# Mutation-by-mutation notes on a helical minibinder for a TfoX C-terminal domain-containing protein

The target is a bacterial TfoX C-terminal domain-containing protein.

Target sequence: MLRKGFQDRTVVSQSKGKLRNIGPVSLKWLVEIGVESVSDLEQIGSVEAFCKVRAMGHNPSLNFLYALEGALLDIDWRELSLEECASLRKSVAGIK

Starting binder sequence: SREEEVRRLIEEGRRLIREGAEELRRLAPESDYGDEVEELLSGMLDEARRRGASPEAIAEFLRQVRRFLAAEEEALEEAAAQ

All structures and outcomes below are computed, not measured, so take every statement about binding as a prediction from modelled structures.

## Leu40→His

This mutation is expected to reduce affinity by a large margin, so the template stays as it is. Leu40 sits on the binder's helix 2 and packs against the target's Tyr66, Trp77 and Cys85. With His40 the modelling no longer settles on a reliable placement, so the new side chain's contacts can't be read. A likely reason is that histidine is more polar than leucine and suits this largely hydrophobic patch less well.

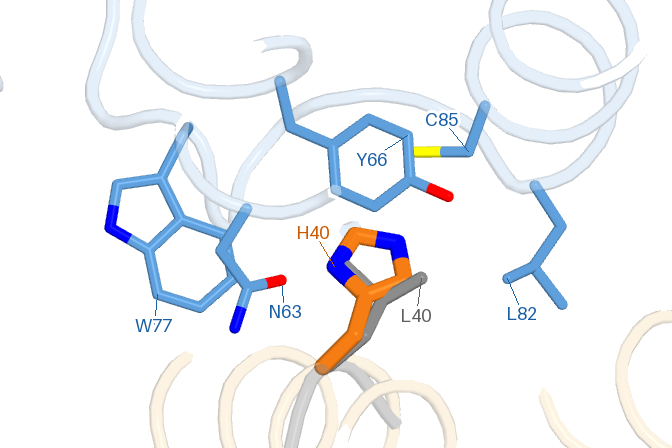
Leu40→His, with the variant laid onto the earlier design's pose: old side chain gray, new one orange, and target residues Asn63, Tyr66, Trp77, Leu82 and Cys85 in blue. These views use one predicted model apiece and draw its polar contacts as dashes; a bond that most other predictions lack is treated as absent in the text.

## Gly43→Ser

Predicted binding is far stronger with this mutation, and Ser43 enters the template. Gly43, also on helix 2, has only marginal contact with the target's Arg78. Ser43 packs against both Trp77 and Arg78. Elsewhere, the binder's Glu47 is no longer close to the like-charged Glu79 of the target, while the binder's Phe61 loses its packing on Leu82. The gain plausibly comes from serine having a side chain to fill space that glycine leaves empty, though the shifts elsewhere may contribute.

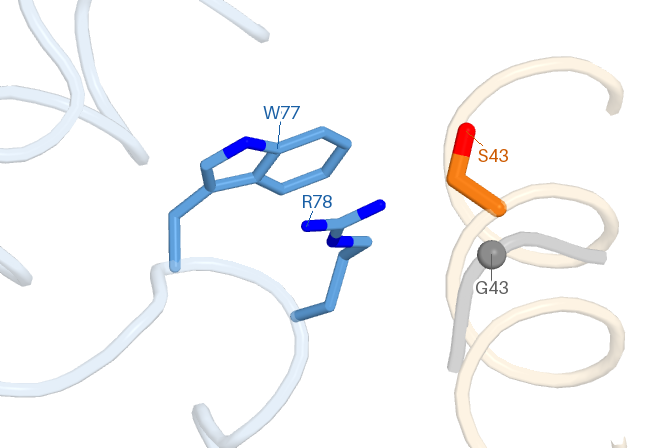
Gly43→Ser beside target residues Trp77 and Arg78.

## Glu36→Arg

In silico this candidate is about level with the template, which is kept. Glu36 on helix 2 packs on the target's Leu62 and hydrogen-bonds to that residue's backbone. Arg36 appears in a different pose altogether: it packs on the target's Val31 and Glu36 (the target's own residue 36) and hydrogen-bonds to the backbone of Val31. Because the binder has moved, the similar outcome says little about how arginine would fare beside Leu62.

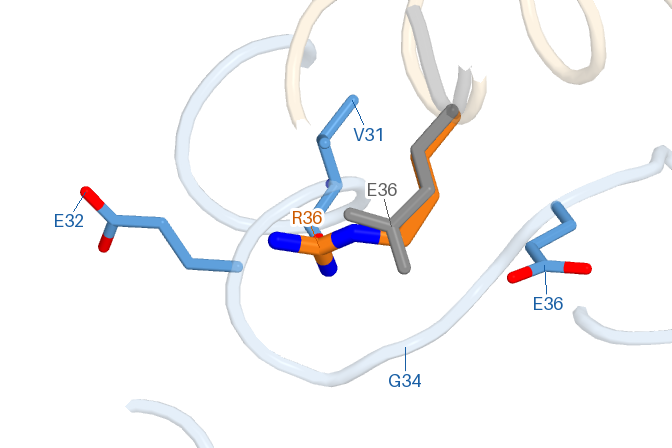
Glu36→Arg, with the old binder laid onto the new pose, beside target residues Val31, Glu32, Gly34 and Glu36.

## Phe61→Ala

The alanine version is a much poorer predicted binder, and the template keeps Phe61. This residue is on helix 3, where in the current template it packs on the target's Leu2. No dependable pose emerges for Ala61. The probable cause is lost bulk: alanine offers far less hydrophobic surface than phenylalanine.

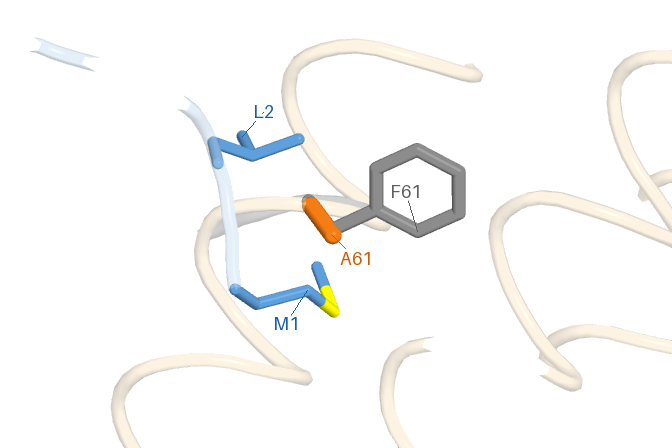
Phe61→Ala, with the variant laid onto the earlier design's pose, beside target residues Met1 and Leu2.

## Arg50→Glu

Predicted affinity is far lower here, so Arg50 remains. On helix 2, Arg50 lies near the target's Arg78, a pairing of like charges that looks unfavorable on paper. Reversing the binder's charge might seem an easy repair, yet Glu50 makes no lasting contact with the target. The contacts don't explain why the loss is so large.

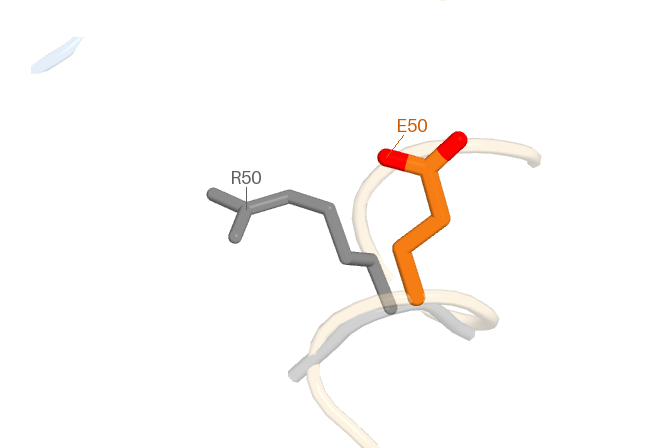
Arg50→Glu, with no target residue close enough to be drawn.

## Arg51→Tyr

This candidate heavily underperforms the template in silico, and Arg51 is retained. From helix 2, Arg51 packs on the target's Glu79 and forms a salt bridge with it. The model with Tyr51 gives no trustworthy placement. Tyrosine carries no positive charge to pair with Glu79, which probably accounts for at least part of the drop.

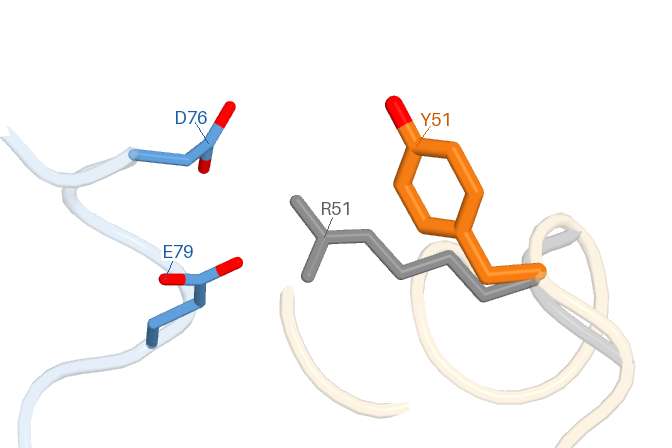
Arg51→Tyr, with the variant laid onto the earlier design's pose, beside target residues Asp76 and Glu79.

## Glu39→Thr

Predicted binding is weaker with threonine, and the template is unchanged. Glu39, on helix 2, hydrogen-bonds to the target's Asn63. Thr39 is left with little more than a glancing contact there. Threonine is polar too, but shorter, so reduced reach is a reasonable inference.

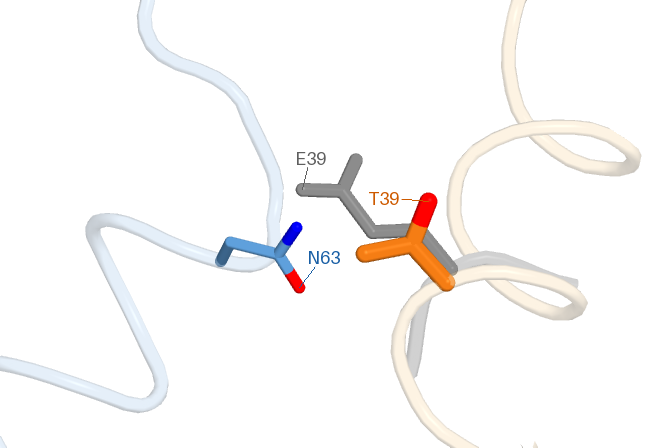
Glu39→Thr beside target residue Asn63.

## Glu36→Asp

Back at position 36, aspartate leaves predicted affinity essentially unchanged, and the template keeps glutamate. Glu36 packs on the target's Leu62 and hydrogen-bonds to its backbone. Asp36 does both and also packs on Ser61. Keeping the acidic group and the same hydrogen bond probably explains the near tie; the extra contact brings no visible benefit.

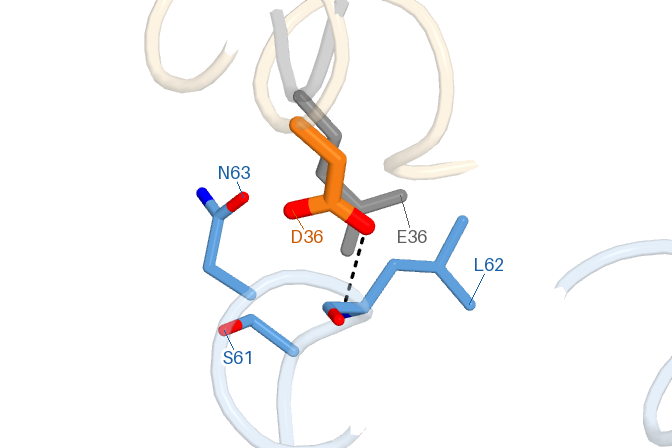
Glu36→Asp beside target residues Ser61, Leu62 and Asn63.

## Leu40→Ile

Isoleucine at this helix 2 position outperforms leucine in silico, and Ile40 joins Ser43 in the template. Leu40 packs on the target's Tyr66, Trp77 and Cys85; Ile40 keeps the two aromatic residues but gives up Cys85. Nearby, the binder's Met44 gains packing on Trp77, while Glu39 loses its hydrogen bond to Asn63. The position stays hydrophobic, and the improvement may owe something to the new Met44 contact, but the mixed changes don't settle it.

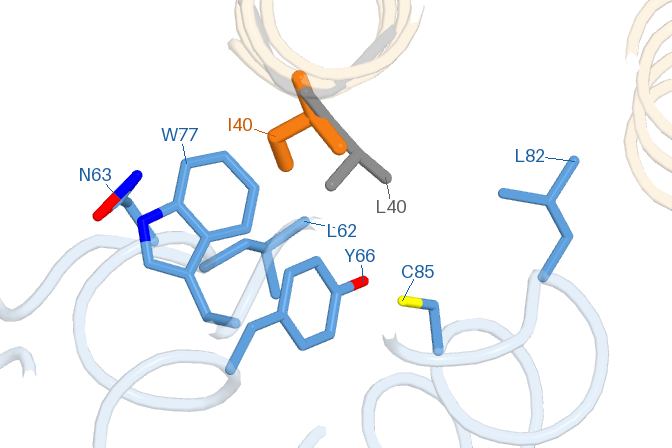
Leu40→Ile beside target residues Leu62, Asn63, Tyr66, Trp77, Leu82 and Cys85.

## Ala48→Gln

Swapping this helix 2 alanine for glutamine makes no real difference to predicted binding, so Ala48 stays. Neither side chain holds a steady contact with the target. The binder's Ile40 does pick up packing on Leu62, without a matching gain overall. A position that scarcely meets the target would be expected to have little direct influence.

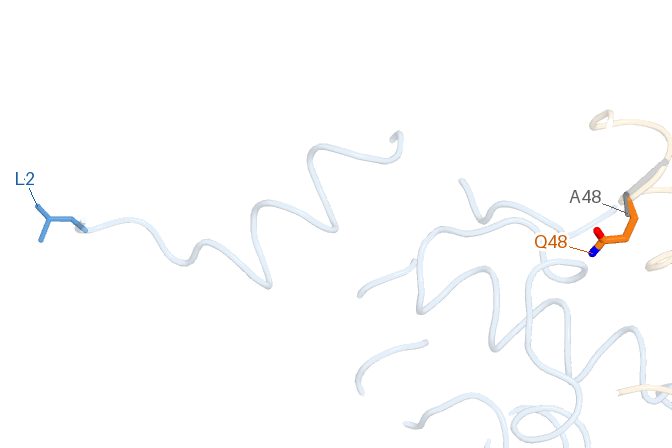
Ala48→Gln beside target residue Leu2.

## Met44→Lys

Lysine here is expected to reduce affinity severely, and the template keeps methionine. Met44, on helix 2, packs on the target's Trp77, Arg78 and Leu82. With Lys44 the binder has no well-defined predicted pose. Lysine's positive charge fits poorly beside Arg78 and hydrophobic Leu82, which is a plausible reason for the fall.

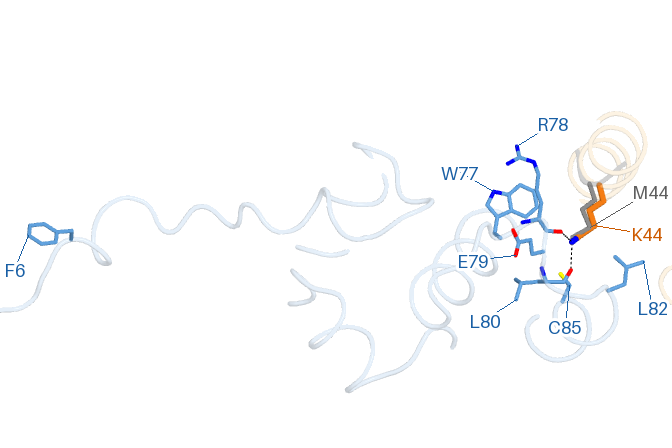
Met44→Lys beside target residues Phe6, Trp77, Arg78, Glu79, Leu80, Leu82 and Cys85.

## Glu47→Tyr

Tyrosine makes this candidate a better predicted binder, and Tyr47 is carried forward with Ser43 and Ile40. Glu47 on helix 2 packs on the target's Arg78 and forms a salt bridge with it, but also lies near like-charged Asp76. Tyr47 packs on Asp76, Arg78 and Glu79, and hydrogen-bonds to Glu79. The advantage likely reflects a larger, neutral side chain that avoids repulsion from the acidic residues, enough to offset the lost salt bridge.

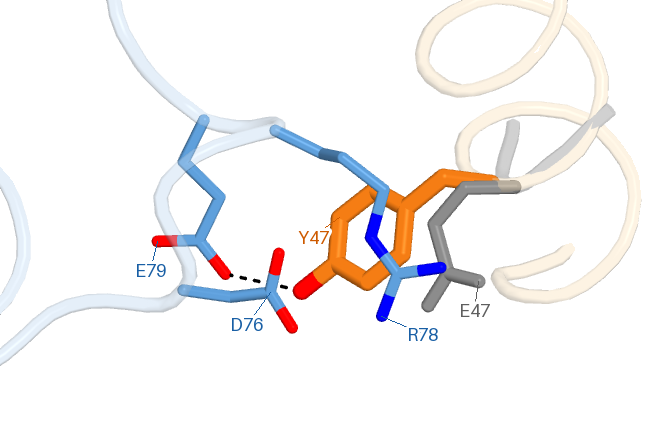
Glu47→Tyr beside target residues Asp76, Arg78 and Glu79.

## Phe68→Gln

Predicted affinity is lower with glutamine, and Phe68 stays in the template. On helix 3, Phe68 packs on the target's Leu82 and Ala86. Gln68 retains Leu82 but not Ala86, and the binder's Ile40 loses its packing on Trp77. Replacing an aromatic ring with a polar chain beside two hydrophobic residues probably costs favorable contact.

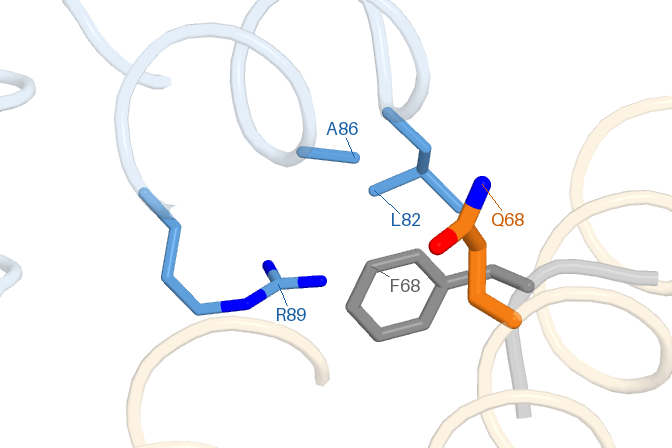
Phe68→Gln beside target residues Leu82, Ala86 and Arg89.

## Tyr33→Gln

This candidate, too, is a poorer predicted binder than the template, which keeps Tyr33. The tyrosine is on helix 2, packing on the target's Leu62 and Arg89. Gln33 holds no steady contact with the target, and Ile40 again loses Trp77. Glutamine lacks the aromatic surface that tyrosine lays against these residues, a likely contributor to the decline.

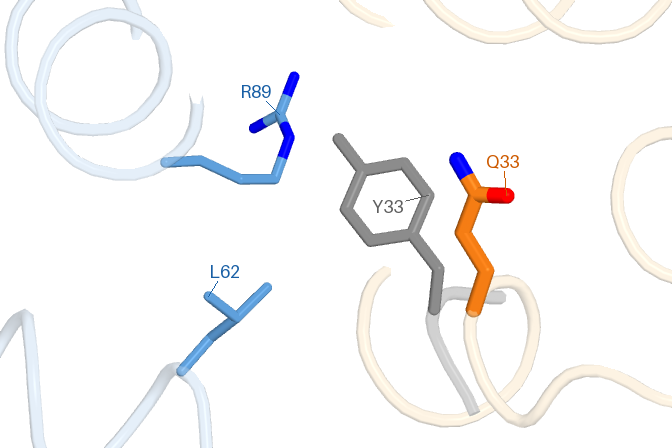
Tyr33→Gln beside target residues Leu62 and Arg89.

## Met44→Ala

Trimming Met44 to alanine makes predicted binding far weaker, and methionine is retained. Its packing on the target's Trp77, Arg78 and Leu82 shrinks to a faint contact with Arg78. The binder's Glu36 also loses its hydrogen bond to the backbone of Leu62. Alanine brings no charge, so lost side-chain size is the likelier explanation here.

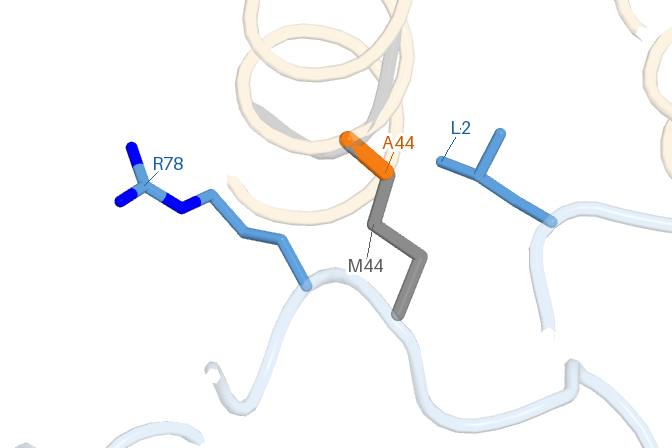
Met44→Ala, with the old binder laid onto the new pose, beside target residues Leu2 and Arg78.

## Tyr47→Asp

Aspartate in place of the newer tyrosine weakens predicted binding, so Tyr47 stays. Tyr47 packs on the target's Asp76, Arg78 and Glu79 and hydrogen-bonds to Glu79. Asp47 packs on Arg78 and forms a salt bridge with it, but sits near like-charged Asp76. Ile40 loses Trp77 and Ser43 loses Arg78 as well. The salt bridge apparently doesn't make up for the smaller side chain and the unfavorable charge pairing.

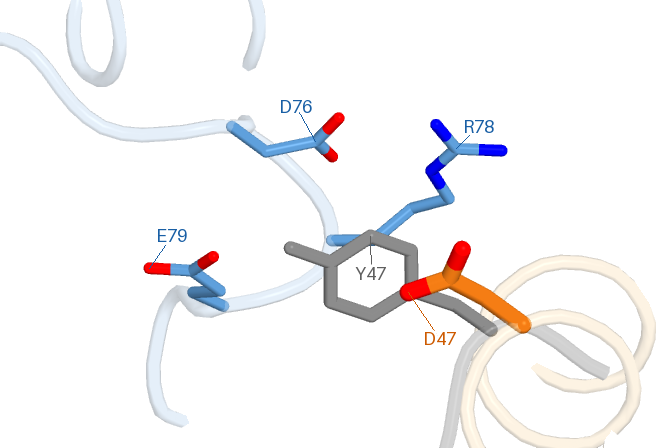
Tyr47→Asp beside target residues Asp76, Arg78 and Glu79.

## The final design

The best design overall carries Gly43→Ser, Leu40→Ile and Glu47→Tyr, and its predicted binding is far stronger than the starting binder's.

Final binder sequence: SREEEVRRLIEEGRRLIREGAEELRRLAPESDYGDEVEEILSSMLDYARRRGASPEAIAEFLRQVRRFLAAEEEALEEAAAQ

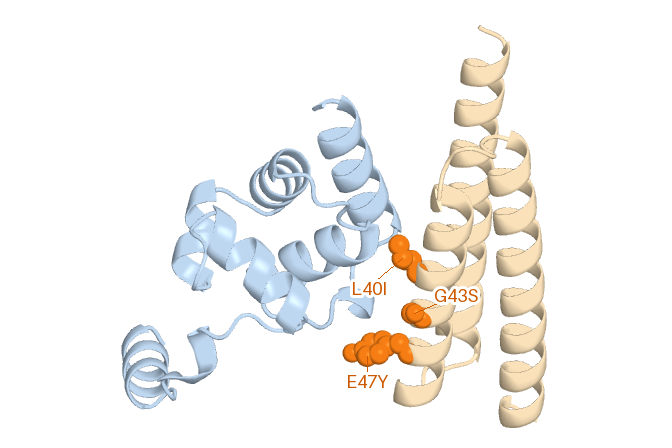
The whole final complex, with the target pale blue, the binder pale orange, and the side chains that differ from the start shown as orange spheres.

## What this target wants from a binder

The predictions favor a hydrophobic core on helix 2, facing the target's Tyr66, Trp77 and Leu82. Position 40 wants an aliphatic side chain, with isoleucine ahead of leucine and histidine much worse. Position 44 wants methionine's uncharged bulk; both lysine and alanine cost a great deal. Serine at 43 is much better than glycine, though no other side chain was tried there.

Around that core, large aromatic residues are favored: Tyr33 near Leu62 and Arg89, and Phe61 and Phe68 on helix 3. Avoid shrinking Phe61 to alanine or replacing Tyr33 or Phe68 with glutamine.

Charge needs care near Asp76, Arg78 and Glu79. Arg51 suits Glu79, and tyrosine at 47 is preferred to either acidic residue tried, even though both can pair with Arg78. Arg50 is best left alone, for reasons the contacts don't reveal. Glu39 is favored over threonine, but its hydrogen bond to Asn63 may not be essential, since it disappears when Ile40 improves the prediction.

Position 36 accepts glutamate or aspartate about equally, while arginine's similar result depends on a different pose. Position 48 offers little to gain, at least from glutamine.